# Tuning a helical minibinder against a CBS domain protein

A lone histidine on a loop marks this site, which otherwise consists largely of methionines and other nonpolar residues bordered by arginines. The target was a CBS domain-containing protein from the Terrabacteria group, possibly just one domain of it.

Target sequence: MASTLEVMQLTDVMSTTLVAVSPETRIGEAARKMVDSDVGAAIVLAPGDELVGVITERDLMRCVSEGIEPNRPVSDRMTRHVLTASPTTELAEAMALMVDGHFRHLPVVNDEGNVIGLASMRDLMAYTSLRLRHGSLGSDDDLDPAEVIATIHRMRTGAA

The 92-residue minibinder met it with helices 1 and 3.

Starting design: DDEEYIERIFRLLREFIELVQRLSSRAATEVASAKVNEVEERFERLIGRSEEEESLEALRDAAEDLLFELFRIFDDAFDELEERREEREREQ

Co-folded model of the target and the binder:
């Protein structure tokens, strides 16, 4: 009998709203792009669309706390050595990769090497919680968008 | 059905406890380890409650509370691990 984590794949839960920046993009510009697109992370692509890093809201918050100038390049603060996953990677494996690699976001890459999505541990947990609360596995069709948003908000604020 | 739901969430909780224990070991903080141990004790009590005639709704709510607490511990452990790695890099 498969667990919820074993039957769901990254393609089921990943964000397909992607923000891409270059290593030379200024930290302030990356932050603005992430706010404008309402995303928690951006991928960093070098020439030839080579994935070289991920920069997250937490990275930006650390920049502020450490007094890093917003005109510094994202390459100064981005996470390097990015592990990736395929769209068919199961949630349990994806979560293990994030734990073993010490990162909260996992770019999803197709067979051609193109980034097609981004998975986050927070979103995986929110999705799993919603599926368990509704007693249904394997389909998003019955999920109420308002409940999805409320669950994500609860997880961010810790409100019970 | 509700009994199958409880079994699924218990499996998820056990798997996530193991993931957080691995992360806590790498972050190496006594605070994170103590928090995971407390959640594990609450999980064992929840298993005991599920073997009695307790409301399935109450069991579901308690299990989901544990899941959210595990996520918070997981998130905090990542912060600690990243902070320690950055400190070592600055000292070198």
């Amino acid at each position: 009998m498969a667990s919820t984590l074993e039957v769901m794949q990254l393609t089921d839960v990943m964000s397909t709203t992607l923000v891409a920046v270059s290593p030379e993009t200024r930290i302030g510009e990356a932050a603005r792009k992430m706010v404008d697109s309402d995303v928690g992370a951006a991928i960093v692509l070098a020439p030839g669309d080579e994935l070289v890093g991920v920069i997250t809201e937490r990275d930006l918050m650390r920049c502020v706390s450490e007094g890093i100038e917003p005109n510094r390049p994202v390459s100064d603060r981005m996470t390097r050595h990015v592990l990736t996953a395929s769209p068919t990677t199961e949630l349990a494996e994806a979560m293990a990769l994030m734990v073993d690699g010490h990162f909260r976001h996992l770019p999803v890459v197709n067979d051609e090497g193109n980034v097609i999505g981004l998975a986050s541990m927070r979103d995986l947990m929110a999705y799993t919680s919603l599926r368990l609360r509704h007693g249904s596995l394997g389909s998003d069709d019955d999920l109420d968008p308002a409940e999805v948003i409320a669950t994500i908000h609860r997880m961010r604020t810790g409100a019970a | 059905d509700d009994e199958e739901y409880i079994e699924r969430i218990f499996r998820l909780l056990r798997e996530f406890i193991e993931l957080v224990q691995r992360l806590s070991s790498r972050a190496a903080t006594e605070v994170a380890s103590a928090k995971v141990n407390e959640v594990e004790e609450r999980f064992e009590r929840l298993i005991g409650r599920s073997e009695e005639e307790e409301s399935l709704e109450a069991l579901r709510d308690a299990a989901e509370d544990l899941l959210f607490e595990l996520f918070r511990i997981f998130d905090d452990a990542f912060d600690e691990l990243e902070e320690r790695r950055e400190e070592r890099e600055r000292e070198q």

All structures and outcomes here come from a structural model, so treat them as likely but unverified predictions. Each round modified the best design so far, called the reference.

## Round 1: Phe16Ile

Predicted binding was stronger with Phe16Ile, in helix 1. The phenylalanine had rested against target Met95 and Met125, whereas isoleucine touched only Met125. Elsewhere, binder Tyr5 gained a hydrogen bond to the backbone of target Leu132 and a contact with Gly135. The smaller side chain may have let the helix settle differently, and this design became the reference.

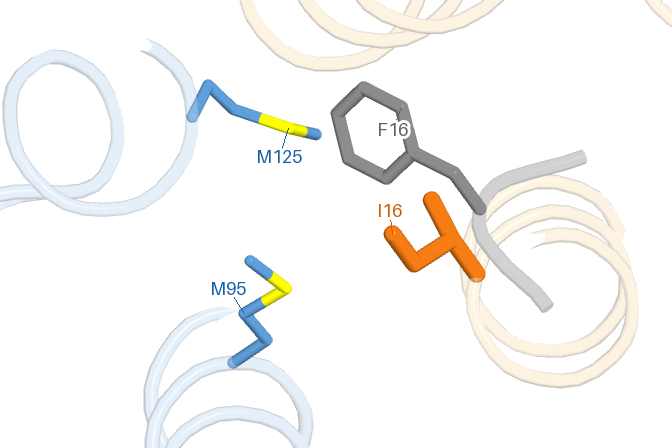
Phe16Ile, with the old side chain in gray, the new one in orange, and target Met95 and Met125 in blue. Only one of the repeated predictions is pictured each time, with dashes for its possible hydrogen bonds; a bond that most other predictions lack is treated as absent in the text.

## Round 2: Arg26Lys and Arg60Ile

Arg26Lys in helix 1 and Arg60Ile in helix 3 together sent computed binding sharply up. Lys26 kept the salt bridge to target Asp100, gave up a hydrogen bond to the Val99 backbone and reached His102. Ile60 still lay against target Leu132 and Arg133, though without arginine's hydrogen bond to the Leu132 backbone.

A nonpolar residue plausibly suits a spot beside a leucine and a positive charge better than arginine does, but neither substitution was tested alone. Both were carried forward.

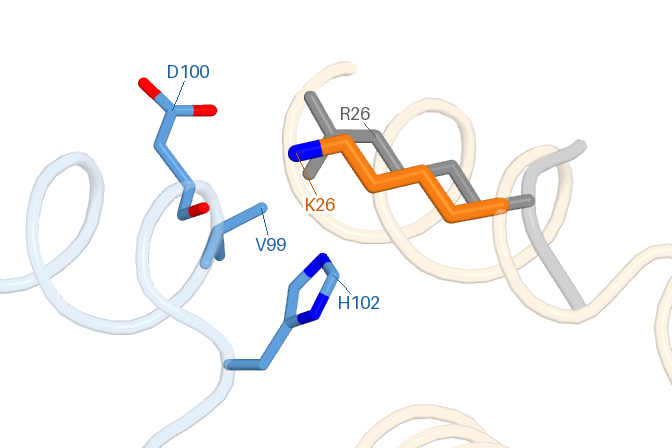
Arg26Lys beside target Val99, Asp100 and His102.

## Round 3: Leu19Phe

With Leu19Phe in helix 1, the design was predicted to bind far more weakly. Leucine had sat against target Met95, Ala96 and Val99; the ring exchanged Val99 for Ala92. Binder Tyr5 and Leu12 also lost contacts with target Ser136 and Leu137, respectively, suggesting that the extra bulk displaced the helix. Leucine stayed.

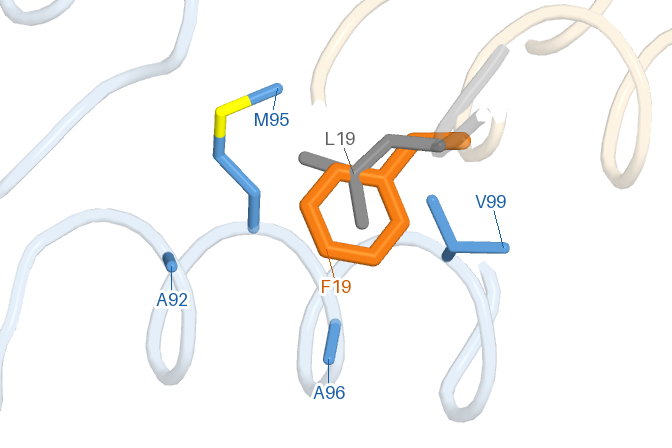
Leu19Phe with target Ala92, Met95, Ala96 and Val99.

## Round 4: Arg22Tyr and Ile60Thr

Combining Arg22Tyr in helix 1 with Ile60Thr was expected to hurt badly. Tyr22 touched target Val99 and hydrogen-bonded to Asp100, but arginine's salt bridge to that aspartate was gone. Thr60 kept isoleucine's neighbors while offering less nonpolar surface. Either loss could have been responsible, and neither substitution was kept.

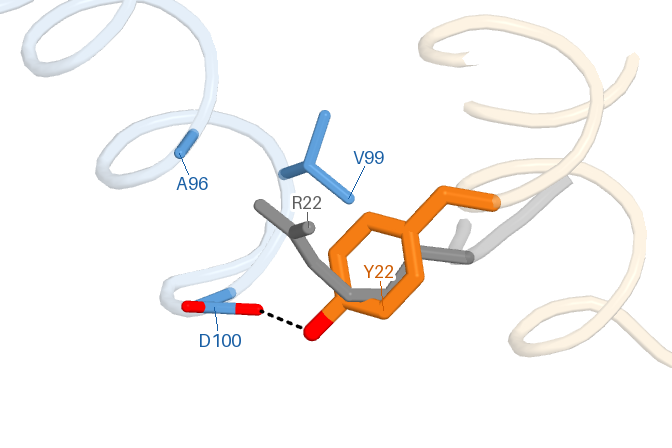
Arg22Tyr near target Ala96, Val99 and Asp100.

## Round 5: Glu15Met and Ala63Tyr

Glu15Met in helix 1, paired with Ala63Tyr in helix 3, made predicted binding much weaker. Binder position 15 switched from target Ser3 to Ala92, while Tyr63 reached only target Leu132, as alanine had. Binder Tyr5 lost its hold on target Ser136 and Leu137. Crowding by the new ring or release of the target's N-terminus might explain the result. The reference stood.

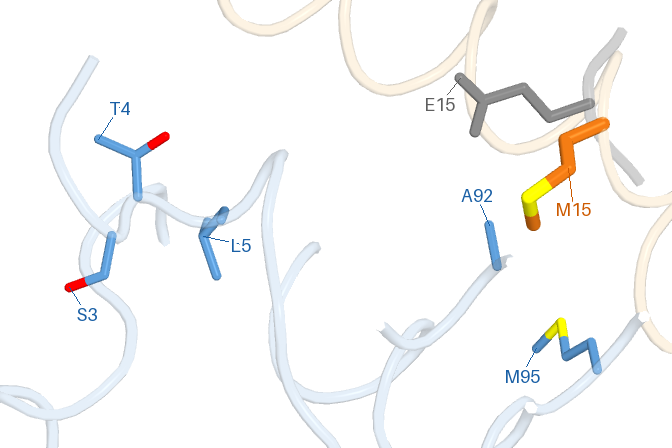
Glu15Met with target Ser3, Thr4, Leu5, Ala92 and Met95.

## Round 6: Tyr5Asp

Computed binding went down with Tyr5Asp, near the start of helix 1. Tyrosine had hydrogen-bonded to the target backbone at Arg131, Leu132 and Ser136 and leaned on Gly135 and Leu137. Aspartate made no lasting contact, probably because it lacked both the reach and the aromatic surface. Tyrosine was retained.

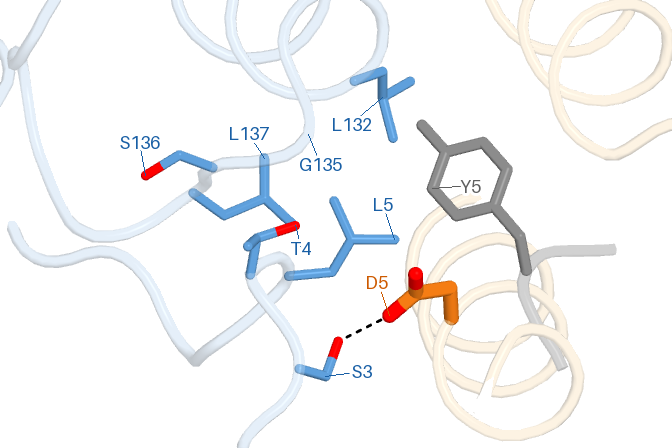
Tyr5Asp with nearby target residues, including Leu132, Gly135, Ser136 and Leu137.

## Round 7: Phe71Tyr and Asp79Trp

Two helix 3 substitutions, Phe71Tyr and Asp79Trp, gave weaker predicted binding. Tyr71 preserved the contacts with target Met121, Arg122, Met125 and Met155, but brought a hydroxyl into mostly nonpolar surroundings. Trp79 lay against target Arg58, replacing salt bridges to Arg58 and Arg104. The lost charge pairing is a plausible cause, although the hydroxyl may have contributed. Both were dropped.

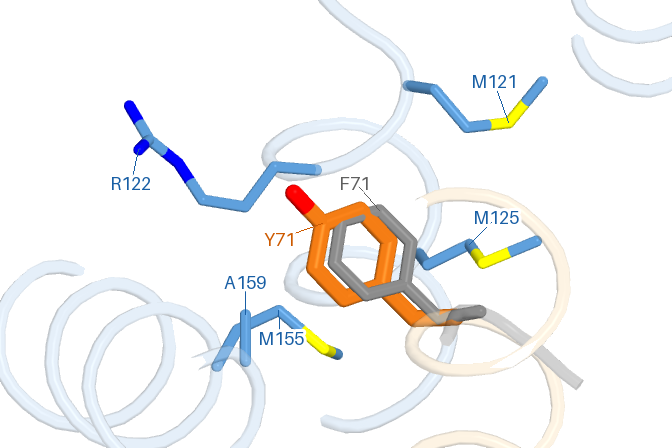
Phe71Tyr among target Met121, Arg122, Met125, Met155 and Ala159.

## Round 8: Tyr5Glu

The Tyr5Glu variant was predicted to bind more weakly and was set aside. Glutamate only grazed target Leu132 and Gly135, reproducing none of tyrosine's backbone hydrogen bonds. Although longer than aspartate, it likewise has no ring, and its carboxylate cannot donate a hydrogen bond to a carbonyl. That may explain why both acids fell short.

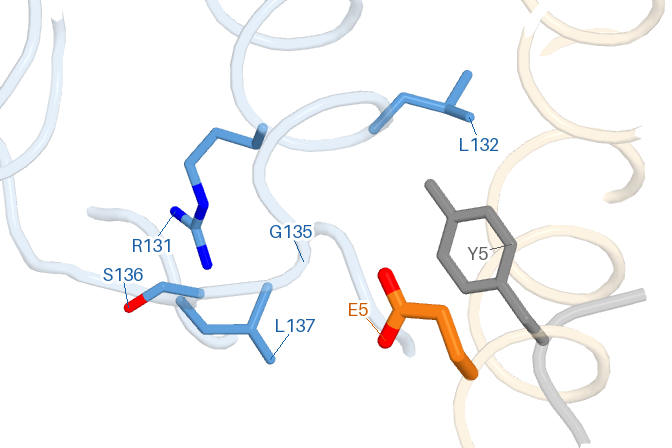
Tyr5Glu beside target Arg131, Leu132, Gly135, Ser136 and Leu137.

## Round 9: Ala63Phe and Phe71Trp

When Ala63Phe and Phe71Trp enlarged two helix 3 side chains, computed binding went down. Phe63 found no partner beyond target Leu132, and Trp71 lost target Met121 while keeping Arg122, Met125 and Met155. Binder Leu12 also parted from target Thr4 and Leu137. Either larger ring may have disturbed the fit, and the reference was unchanged.

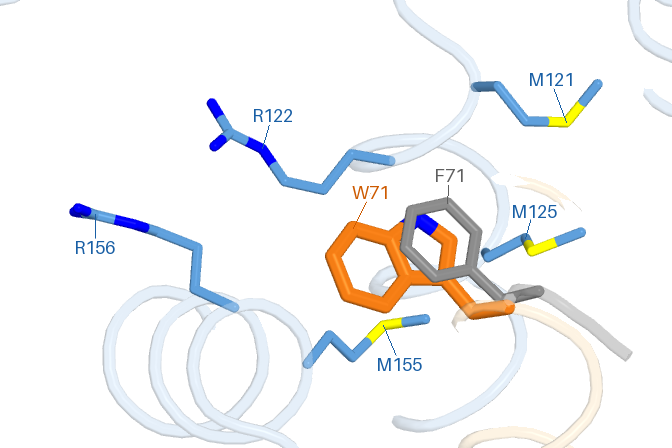
Phe71Trp with target Met121, Arg122, Met125, Met155 and Arg156.

## Round 10: Lys26Gln

With Lys26Gln, the binder was predicted to bind more tightly. Glutamine gave up lysine's salt bridge and backbone hydrogen bond to target Asp100, but stayed against His102 and formed a hydrogen bond with it. On helix 3, Phe74 gained target Met125, and Phe78 gained target Met98 and Met121.

The histidine interaction and broader aromatic packing may have outweighed the lost charge pair, especially as binder Arg22 still paired with target Asp100. This became the reference.

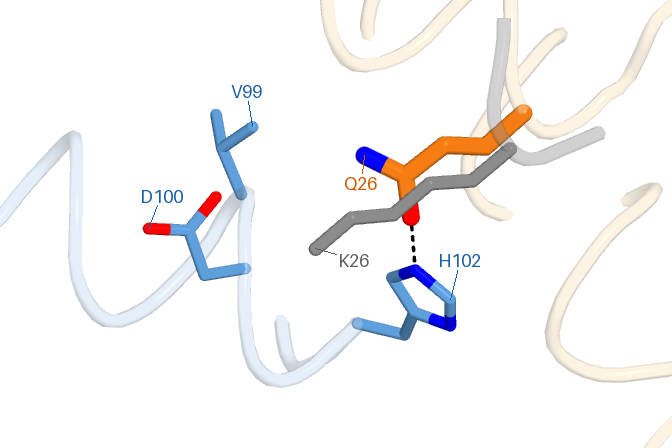
Lys26Gln next to target Val99, Asp100 and His102.

## Round 11: Ile9Gln

Ile9Gln, in helix 1, was expected to hurt binding. Both side chains touched target Leu132, but an amide is probably a poorer partner for leucine. One turn away, binder Tyr5 also lost its hydrogen bonds to the target backbone at Arg131, Ser136 and Leu137. Isoleucine, which may help position that tyrosine, was kept.

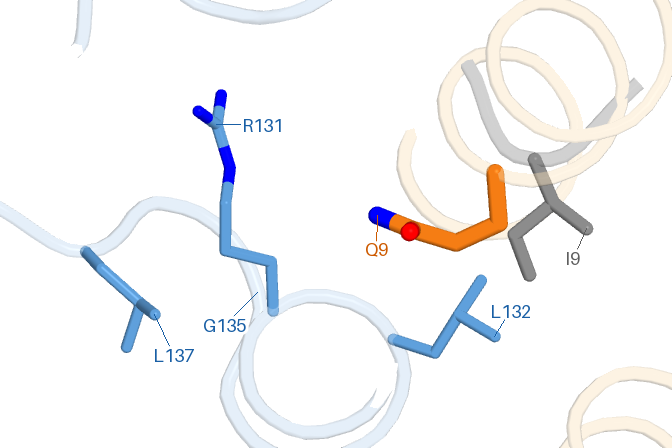
Ile9Gln near target Arg131, Leu132, Gly135 and Leu137.

## Round 12: Glu86Arg

Reversing a charge late in helix 3 with Glu86Arg left predicted binding about the same. Both residues touched target Arg62. Glutamate had been close to the target's negative Asp59, while arginine faced the positive Arg62, so one repulsion apparently replaced another. The reference kept Glu86.

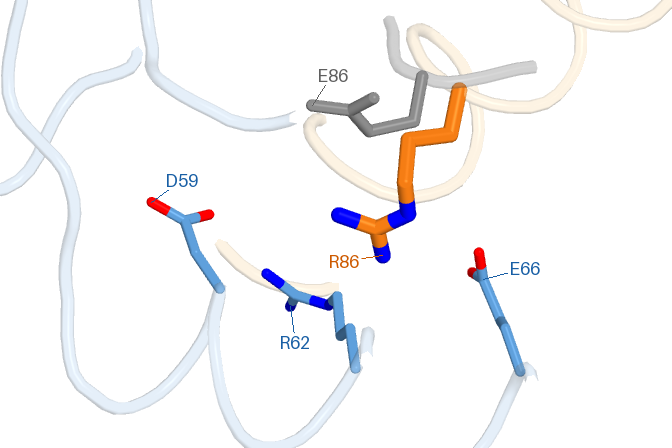
Glu86Arg with target Asp59, Arg62 and Glu66.

## Round 13: Leu19Phe and Leu67Ile

Leu19Phe, this time with Leu67Ile in helix 3, weakened predicted binding. Phe19 held all of leucine's partners and added target Leu5 and Ala92. Binder Leu67 had nestled against target Met125, Thr128 and Ser129, whereas isoleucine merely brushed Met125, Ser129 and Leu132. That looser packing may have mattered, but Phe19 had already fared poorly alone, so its extra contacts need not have been useful. Neither was adopted.

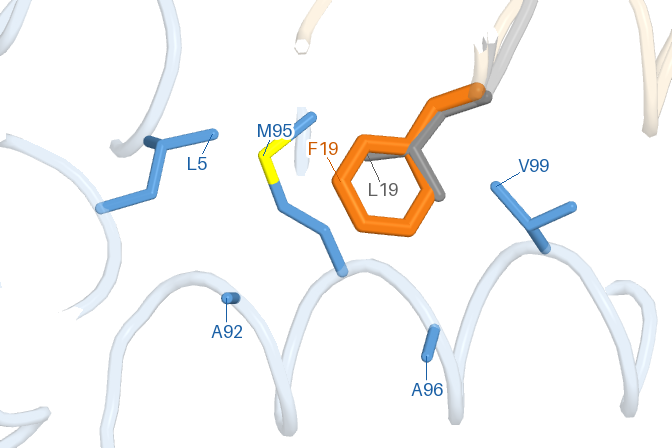
Leu19Phe among target Leu5, Ala92, Met95, Ala96 and Val99.

## Round 14: Arg8Tyr and Arg85Lys

After Arg8Tyr in helix 1 and Arg85Lys in helix 3, computed binding went down. Arg8 had hydrogen-bonded to the backbone of target Leu137; tyrosine only skimmed target Glu6 and Met8. Binder Tyr5 and Leu12 also lost interactions with Leu137. Lys85 gave up just a faint contact with target His102, making position 8 the likelier, though unproven, cause. Both arginines stayed.

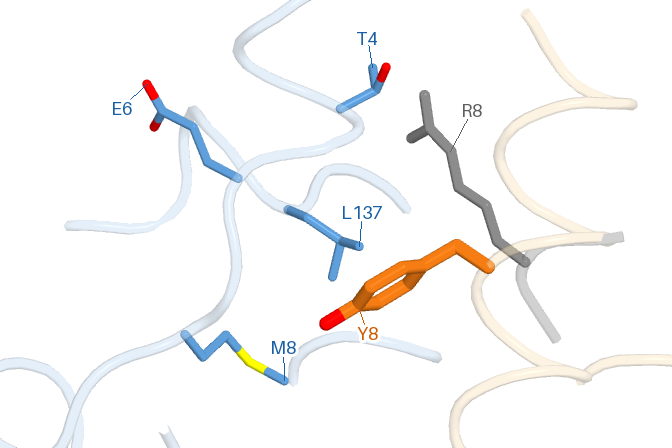
Arg8Tyr near target Thr4, Glu6, Met8 and Leu137.

## Round 15: Tyr5Arg and Ile16Leu

The design carrying Tyr5Arg and Ile16Leu was predicted to bind much more weakly. Arg5 hydrogen-bonded to the target backbone at Leu132 and Arg133 but missed tyrosine's partners Arg131, Ser136 and Leu137. Binder Arg8 and Leu12 let go of Leu137 too, while position 16 moved from target Met125 to Met95. Loosening the loop and shifting the packing could both have contributed, and the pair was discarded.

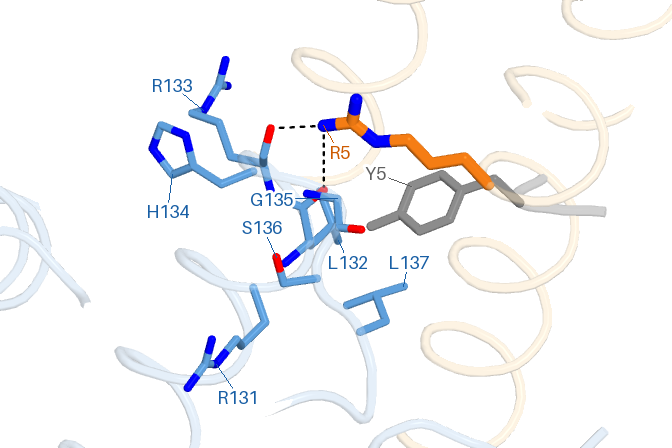
Tyr5Arg alongside target residues Arg131 through Leu137.

## The resulting design

The best design was the reference from round 10, with far stronger predicted binding than the start and a confidently modelled interface. Its net substitutions were Phe16Ile, Arg26Gln (by way of lysine) and Arg60Ile.

Final sequence: DDEEYIERIFRLLREIIELVQRLSSQAATEVASAKVNEVEERFERLIGRSEEEESLEALIDAAEDLLFELFRIFDDAFDELEERREEREREQ

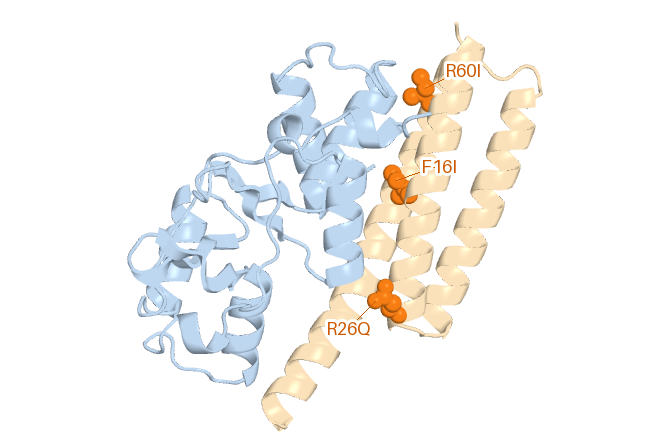
The final complex, with the target in pale blue, the binder in pale orange and side chains that differ from the start as orange spheres.

## What this target wants from a binder

The predictions favor a closely fitted nonpolar center. Binder Ile16, Leu67, Phe71 and Phe74 gathered around target Met125, Leu19 and Phe78 met target Val99, and Ile9 and Ile60 met target Leu132.

At the edges, they favor tyrosine at binder position 5, joined by Arg8 and Leu12, against the target's Leu137 loop, and a neutral amide at position 26 for target His102. Complementary charges completed the modelled interface: binder Arg22 faced target Asp100, and binder Asp75, Asp79 and Glu82 faced the target's cluster of Arg58, Arg62 and Arg104.

The clearest things to avoid are acids at binder position 5, glutamine at 9 and phenylalanine at 19. Less certainly, since these substitutions came in pairs, the predictions also disfavor bigger aromatic side chains at 63 and 71 and trading the charges at 8, 22 or 79 for rings.